Target, restriction endonuclease subunit R from bacteria: MAFGNFKSGEDVAAAYQISVAVDSFLQPIAFPVDERFESELAFALKNIAVRMSEASICEFLIAPVLKTVWKPYSESLLIWSHIPLGAKAPLVGTPDYFFTRRSPLGLIPNQPYVLVVEAKKDDFEAGWGQCLAAMLAAQNMNDHPTRTIYGCVSNGSLWQFGKLEGRSFTREIREYVLSDLPDLFAAWNYVFAQAKEQALAPAA

Starting design, a 74-residue minibinder: DDFYDEAFRGLSRRETIRVAAVLLRRFARRARRRGNARTRRRLRDVRDILRRIFREQGIPFDEFEFLLEELAAA

Predicted complex (target, then binder):
């Protein structure tokens, strides 16, 4: 709920003295698109009202993409769906997804936190307000303030990326779309590779 | 291609325009950089799909494409 109090990424940046830039930082890494994944996704899009709610977008569009590309990283990274994040208000809430390093038990989230994903039906400005606030909360919970936190805001069709490095937030200038699955998977493969690198980086 | 059609299903007019711009720019860049018959054919196929989708939603495709090309040239 408190992440939802931020109405834009600019509001978060002003409140926490985060510099904001738009630049090209994604270096997509080819990742295969399985014919079965594509056919199952097409079936859902044709036969289900997948865009009726943020929950439907998460279930039918966002989660399948995340799980598919994340799977090769599952020995290093854990996905957490709709689990509370944050230690102290106002930087508390429940992002749609976030990722941490895999721990032996995997029963509760533990640092390092490395990636936050926020679903939004139509208000990407509010989505970045929530996502950047969650990314900052994640950064504050990590052992080092210099670990990079990646972020994504998506309505399942359009996908926007960013990263938080210290107090510098960079929005990726390229947007990605569900209709170009190879391109989207390659963007996610890069993001997961970077998130893994951040998760496994030694403490200083 | 059936997947492209399904991926646009249920989008608003504004979302359709935004998604189409991303898609067309990507395929146009691929065709320009690689410059072979395969990438040019893919671009034409995508353009044809988008033209049909825009027609179904009453969005003027030629105006959209002109504006997209103007922005890419800047």
């Amino acid at each position: 709920m408190a992440f939802g109090n931020f109405k834009s990424g600019e509001d978060v940046a002003a409140a926490y003295q985060i510099s904001v830039a738009v630049d090209s930082f994604l270096q997509p890494i080819a990742f295969p698109v399985d014919e079965r994944f594509e056919s199952e996704l097409a079936f859902a899009l044709k036969n289900i009202a997948v865009r009726m709610s943020e929950a439907s977008i998460c279930e039918f569009l966002i989660a399948p993409v995340l799980k598919t590309v994340w799977k090769p990283y599952s020995e290093s990274l854990l996905i957490w769906s709709h689990i509370p994040l944050g230690a102290k208000a106002p930087l508390v809430g429940t992002p749609d997804y976030f990722f941490t390093r895999r721990s032996p038990l995997g029963l509760i989230p533990n640092q390092p936190y490395v990636l936050v994903v926020e679903a939004k039906k139509d208000d990407f400005e509010a989505g970045w307000g929530q996502c950047l606030a969650a990314m900052l909360a994640a950064q504050n919970m990590n052992d080092h303030p210099t670990r990079t936190i990646y972020g994504c805001v998506s309505n399942g069709s359009l996908w926007q990326f960013g990263k938080l490095e210290g107090r510098s937030f960079t929005r990726e200038i390229r947007e990605y779309v569900l209709s170009d699955l190879p391109d989207l998977f390659a963007a996610w493969n890069y993001v997961f590779a970077q998130a893994k690198e951040q998760a496994l980086a030694p403490a200083a | 291609d059936d997947f492209y059609d399904e991926a646009f299903r249920g989008l608003s007019r504004r979302e359709t325009i935004r998604v189409a711009a991303v898609l067309l720019r990507r395929f146009a860049r691929r065709a320009r950089r690689r410059g072979n018959a395969r990438t040019r054919r893919r671009l034409r196929d995508v353009r044809d799909i988008l033209r049909r989708i825009f027609r179904e939603q009453g969005i003027p495709f030629d105006e959209f494409e002109f504006l997209l090309e103007e922005l890419a040239a800047a």

Binding effects were predicted by evaluating modelled interfaces, so all structures and outcomes were computed, not measured. Residues belong to the binder unless assigned to the target.

The site combined hydrophobic patches with charged and polar groups. On the binder's first helix, F3 sat among target E38, L41, A42, L178, S179 and L181, while the backbones of A7 and loop residue R9 hydrogen-bonded to target R51. The second helix covered target V177 with V19, V22 and L23, and its arginines formed salt bridges with target E175, D180 and D183. Each round was compared with the parent sequence, the best design at that point.

In round 1, F3->T/R18->K/L23->V gave a large predicted loss. The variant could not be placed reliably on the target. Threonine probably filled little of the space occupied by F3, while the other substitutions shortened side chains that had reached target E175 and V177. Their separate effects were unresolved.

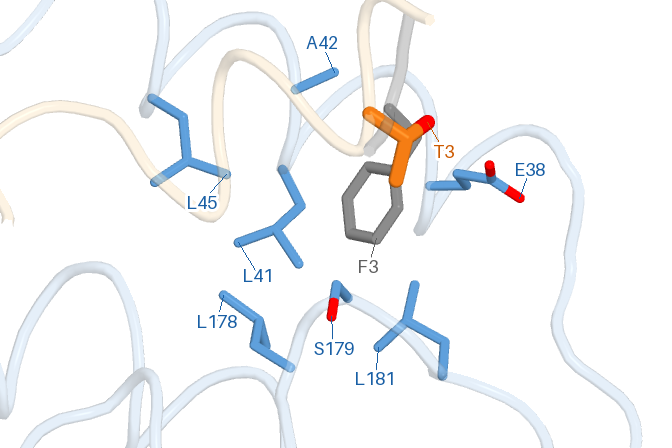
F3->T overlaid on the parent pose near target L41, L178 and L181, with the old side chain gray, the new one orange and target residues blue. Throughout, dashed lines are the polar contacts of just the one model drawn; the discussion ignores those that don't recur across predictions.

Round 2, G10->Q/V19->E, strongly underperformed in silico and yielded no dependable binding mode. Glutamate put a negative charge where V19 had lain against hydrophobic target V177, near acidic target D180. G10 had only grazed target R51, but replacing glycine may also have restricted the loop.

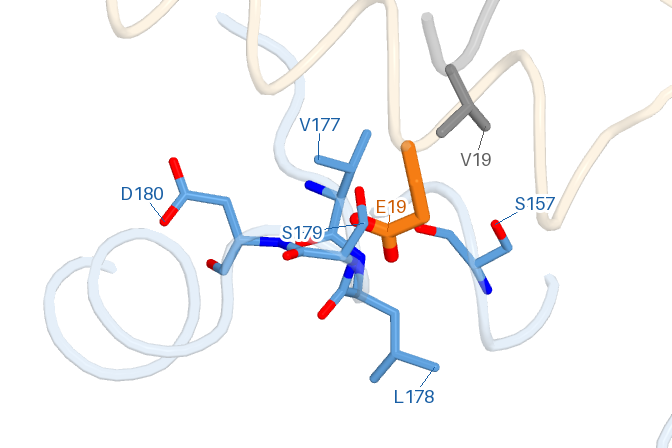
V19->E overlaid on the parent pose near target S157, V177 and D180.

In round 3, F3->Y/Y4->K/V22->A was predicted to destabilize the complex greatly, leaving its geometry uncertain. An added hydroxyl may have fitted poorly among the target leucines around F3. Alternatively, the binder may have needed Y4 against target S179, or V22 against target E175 and V177.

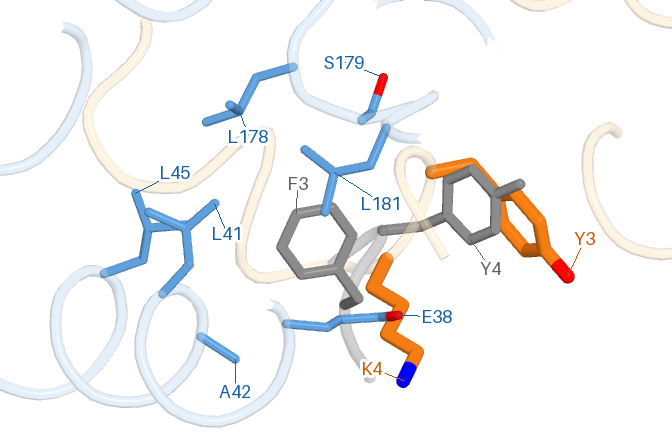
F3->Y/Y4->K overlaid on the parent pose near target L41, L178 and S179.

L11->D/R18->H produced a predicted loss in round 4. D11 replaced leucine's packing against target R51 with a salt bridge and added a hydrogen bond to target S157. H18 stayed against target L158 but exchanged the salt bridge to target E175 for a hydrogen bond. The new contacts of D11 may not have repaid the cost of stripping water from a carboxylate.

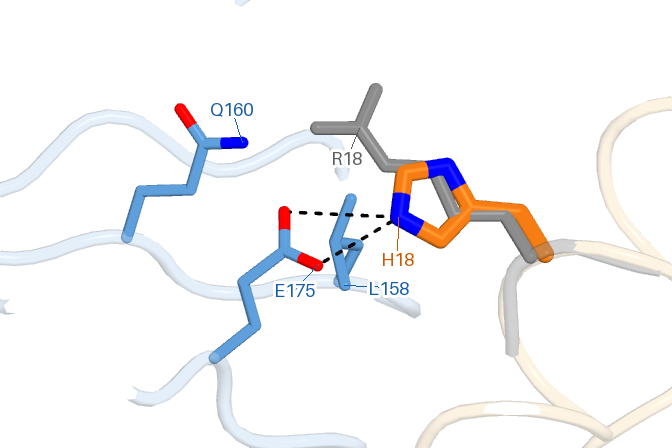
R18->H beside target L158, Q160 and E175.

Round 5 introduced A7->H/R9->I/F27->Y, with a large predicted loss. No reliable complex emerged. A7 had lain close to target S179 while its backbone bonded to target R51, so a bulky histidine may have displaced this segment, including the second backbone bond from position 9. F27 had made little contact.

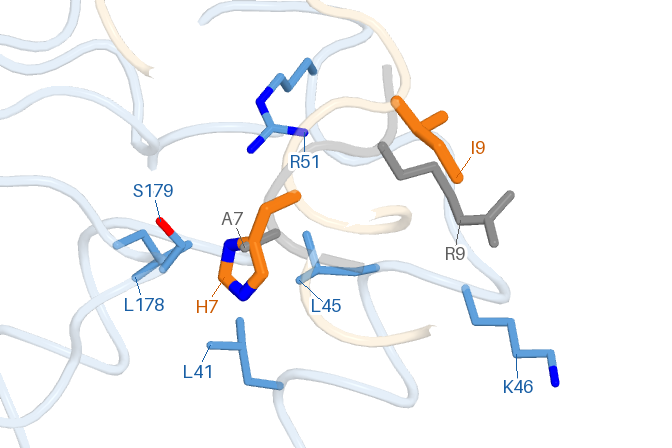
A7->H/R9->I near target K46, R51 and S179.

A7->Q/L11->I underperformed by a wide margin in silico in round 6. The new contacts could not be established, but both original residues had engaged target R51. Glutamine may have been too large for position 7, and the branching of isoleucine near the backbone may have disturbed the loop.

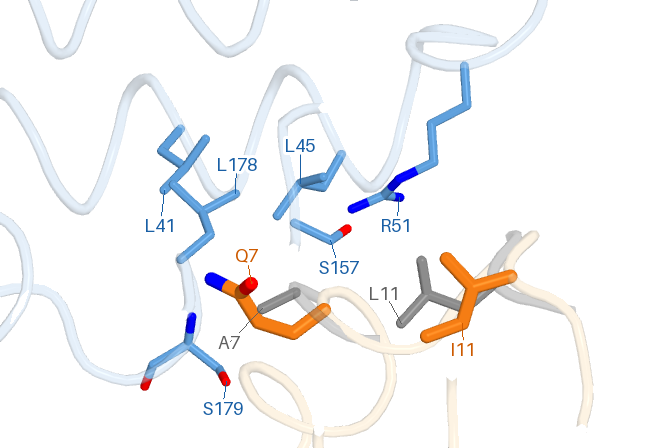
A7->Q/L11->I near target R51, L178 and S179.

In round 7, E6->W/F27->R/R29->V was predicted to destabilize the complex. W6 still touched target L45 and K46 but no longer A42. R27 gained a salt bridge to target D180, and V29 removed a positive charge near target R174. Since both of those changes appeared electrostatically favorable, a poorly fitting tryptophan was a plausible cause.

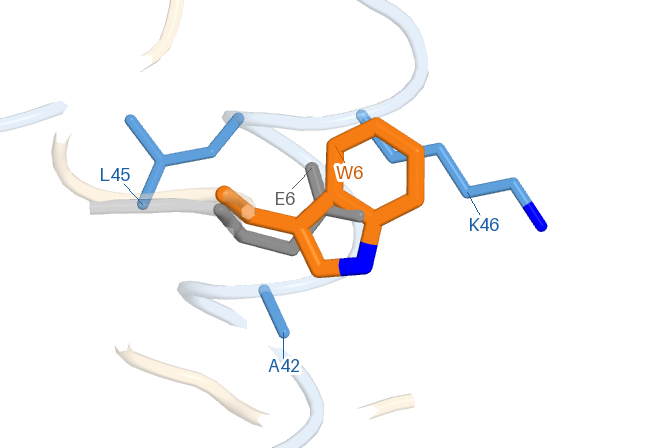
E6->W beside target A42, L45 and K46.

Round 8, F8->H/R18->Q/F27->K, brought a large predicted loss and no trustworthy placement. Neutral glutamine could not preserve the salt bridge from R18 to target E175. The two phenylalanines had scarcely touched the target, though they may have supported the binder's own fold.

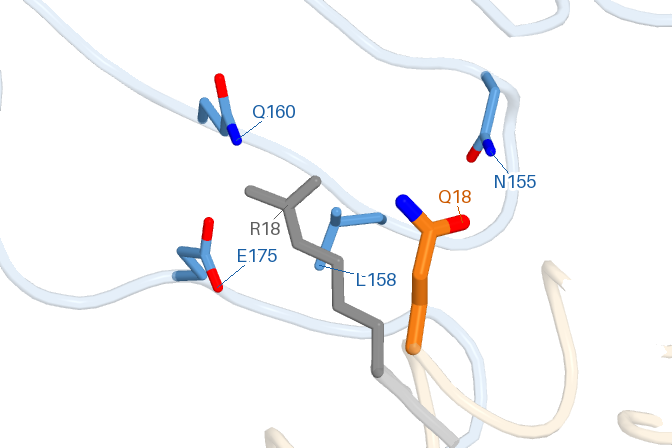
R18->Q near target N155, L158 and E175.

In round 9, E6->A/R18->H/F27->H outperformed the parent sequence in silico. A6 kept the contacts with target A42, L45 and K46, suggesting that a small nonpolar residue sufficed on this largely hydrophobic surface. H18 lay against target L158 and E175, with a hydrogen bond replacing the salt bridge, and H27, like phenylalanine, only brushed target D180. R18->H had also appeared in the round 4 loss, so the accompanying substitutions seemed to matter. All three were carried forward.

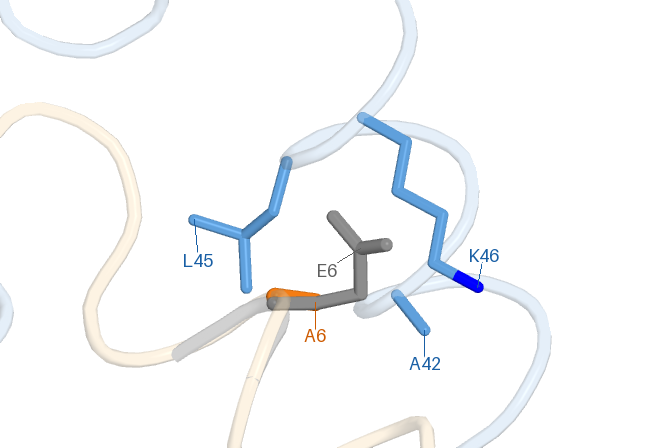
E6->A beside target A42, L45 and K46.

R9->L/S12->T/V19->N/R30->K gave a predicted gain in round 10. N19 remained against target V177 and added a hydrogen bond to target S157, a possible advantage of a compact, neutral amide. L9 preserved the packing against target K46 and the backbone bond to target R51 while removing a positive charge near both. K30 kept the salt bridge to target D180 but not D183, and position 12 stayed off the interface. This variant became the parent sequence.

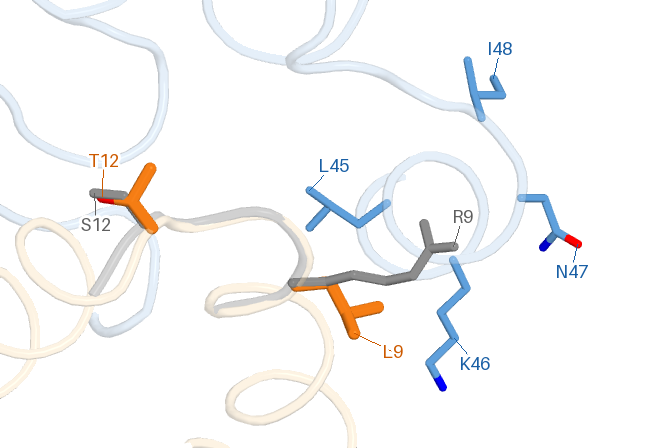
R9->L/S12->T near target L45, K46, N47 and I48.

In round 11, F3->P/A6->F/H27->R was predicted to be strongly destabilizing, and the binding mode was undefined. Proline removed the extensively packed F3 ring, and phenylalanine may have crowded target A42 and L45. Arginine replaced a histidine that, in this parent sequence, hydrogen-bonded to target D180.

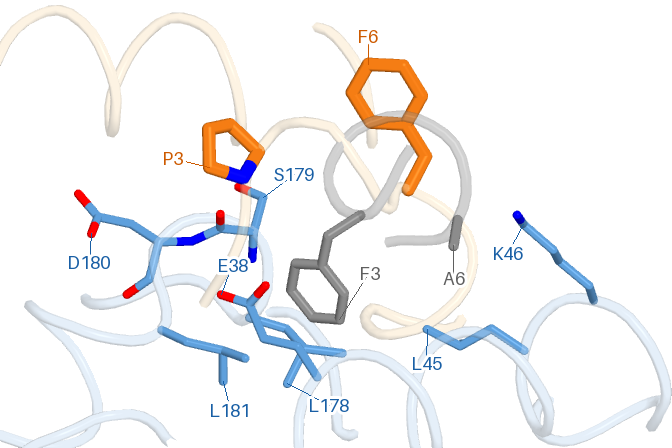
F3->P/A6->F overlaid on the parent pose near target E38, L45 and L178.

Round 12, H18->N/R26->A/R29->N, underperformed in silico. N18 hardly reached target L158 and E175, A26 lost the salt bridge to target D183, and L23 slipped off target V177. Removing two positive charges near target R174 apparently did not compensate for the lost packing and polar bonds.

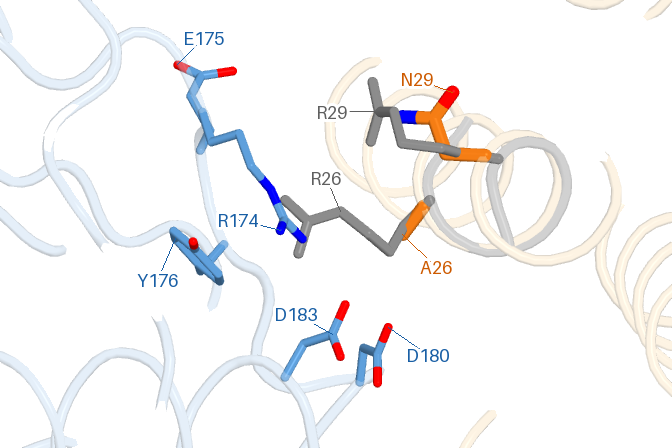
R26->A/R29->N near target R174, D180 and D183.

With F8->Y/N19->S/R26->K, round 13 showed a predicted loss. Y8 added a hydrogen bond to target S179, and D2 gained a salt bridge to target K46. However, the shorter S19 lost the bond to target S157, both it and L23 lost their packing against target V177, and K26 paired with target D180 instead of D183. Looser contact along the second helix probably outweighed the additions.

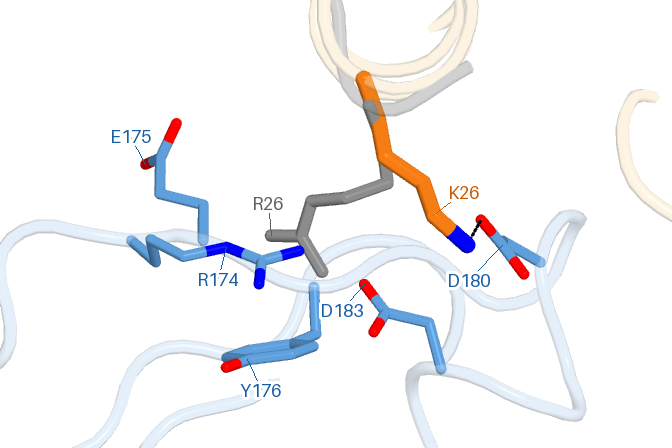
R26->K near target R174, D180 and D183.

In round 14, Y4->M/L67->R was predicted to stabilize the complex. M4 touched target S179 less than tyrosine had, and position 67, on the fourth helix, had no lasting target contact before or after. A7 gained contact with target L178, while F3 lost target S179 and A6 lost target K46. The first helix may have settled differently, but the contacts did not clearly explain the gain. Both substitutions entered the parent sequence.

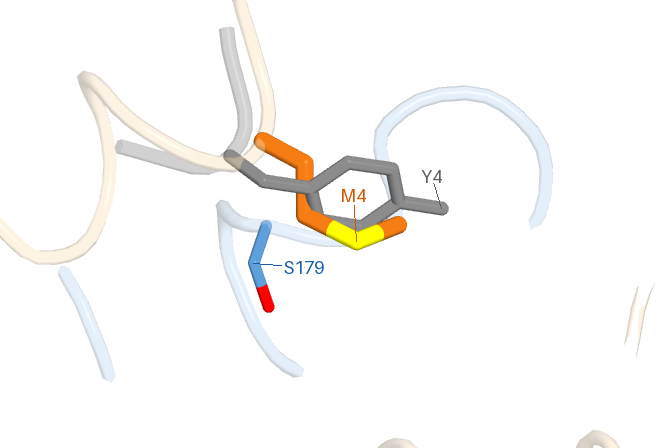
Y4->M beside target S179.

H18->Y/V22->K/L23->K/R26->Y led to a large predicted loss in round 15, with no credible arrangement of the partners. The lysines put charges where nonpolar side chains had met target E175, V177 and D180. Tyrosine could not reproduce the R26 salt bridge to target D183, and may have been unable to match the H18 hydrogen bond to target E175.

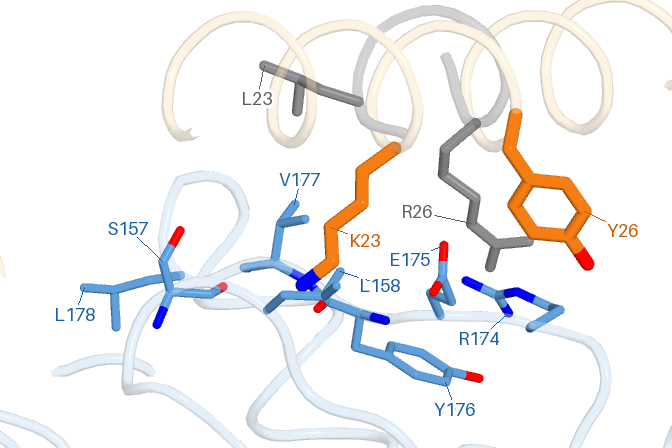
L23->K/R26->Y overlaid on the parent pose near target R174, E175 and V177.

Round 16, R32->K/R42->N/A74->Q, was essentially neutral in silico. None of these positions, on the second helix, third helix and C terminus, contacted the target consistently in either design. The parent sequence was retained.

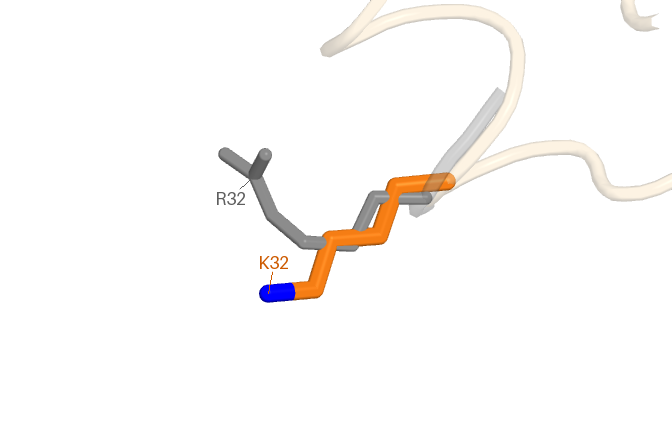
R32->K, with no target residue close enough to be drawn.

In round 17, A6->H/L11->D/H18->M/R26->W heavily underperformed in silico, and its interface could not be defined. The substitutions enlarged the residue facing target A42 and L45, charged the one against target R51, and removed the polar partners of target E175 and D183. Any of these could have contributed.

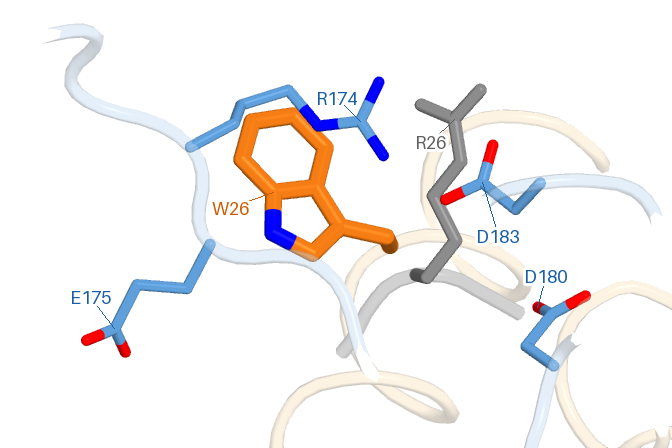
R26->W overlaid on the parent pose near target R174, D180 and D183.

Round 18 introduced A7->K/F8->I, which was predicted to destabilize the complex severely. The binder's position was uncertain. A7 had fitted against target L178 and S179, probably leaving little room for lysine, and isoleucine removed the F8 ring that had rested on target S179.

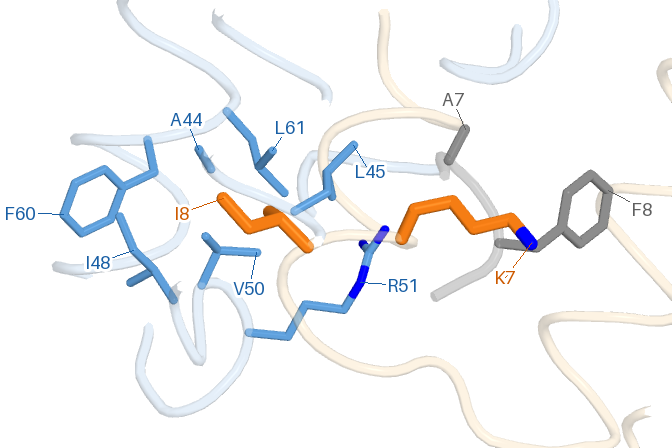
A7->K/F8->I near target L45, I48, V50 and R51.

The best design came from round 14 and far outperformed the starting design in silico. It carried Y4->M/E6->A/R9->L/S12->T/R18->H/V19->N/F27->H/R30->K/L67->R, and its interface was predicted with confidence.

Final design: DDFMDAAFLGLTRRETIHNAAVLLRRHARKARRRGNARTRRRLRDVRDILRRIFREQGIPFDEFEFRLEELAAA

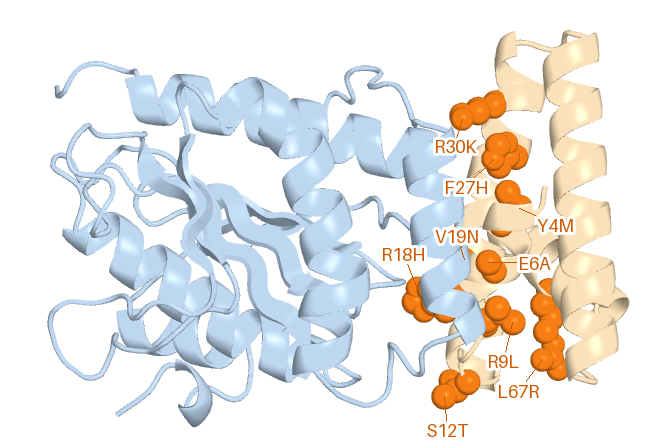
The final complex, with the target pale blue, the binder pale orange and side chains that differ from the start shown as orange spheres.

The predictions favored a binder that engaged two regions of this target, although substitutions were always combined and individual preferences remained inferences. In the first region, they favored phenylalanine at position 3 against target L41, L178 and L181, and small side chains at positions 6 and 7. Target R51 was held by backbone hydrogen bonds from positions 7 and 9 and by leucine packing from position 11, while F8 and L9 covered target S179 and K46, respectively.

Along the second helix, the predictions favored nonpolar V22 and L23 surrounded by polar side chains long enough to reach their partners: H18 to target E175, N19 to target S157, R26 to target D183 and H27 to target D180. They disfavored variants that replaced F3 or R26, placed bulky residues at positions 6 or 7, or put charges at positions 11, 19, 22 or 23. An added salt bridge or hydrogen bond did not ensure a predicted gain when existing packing was lost.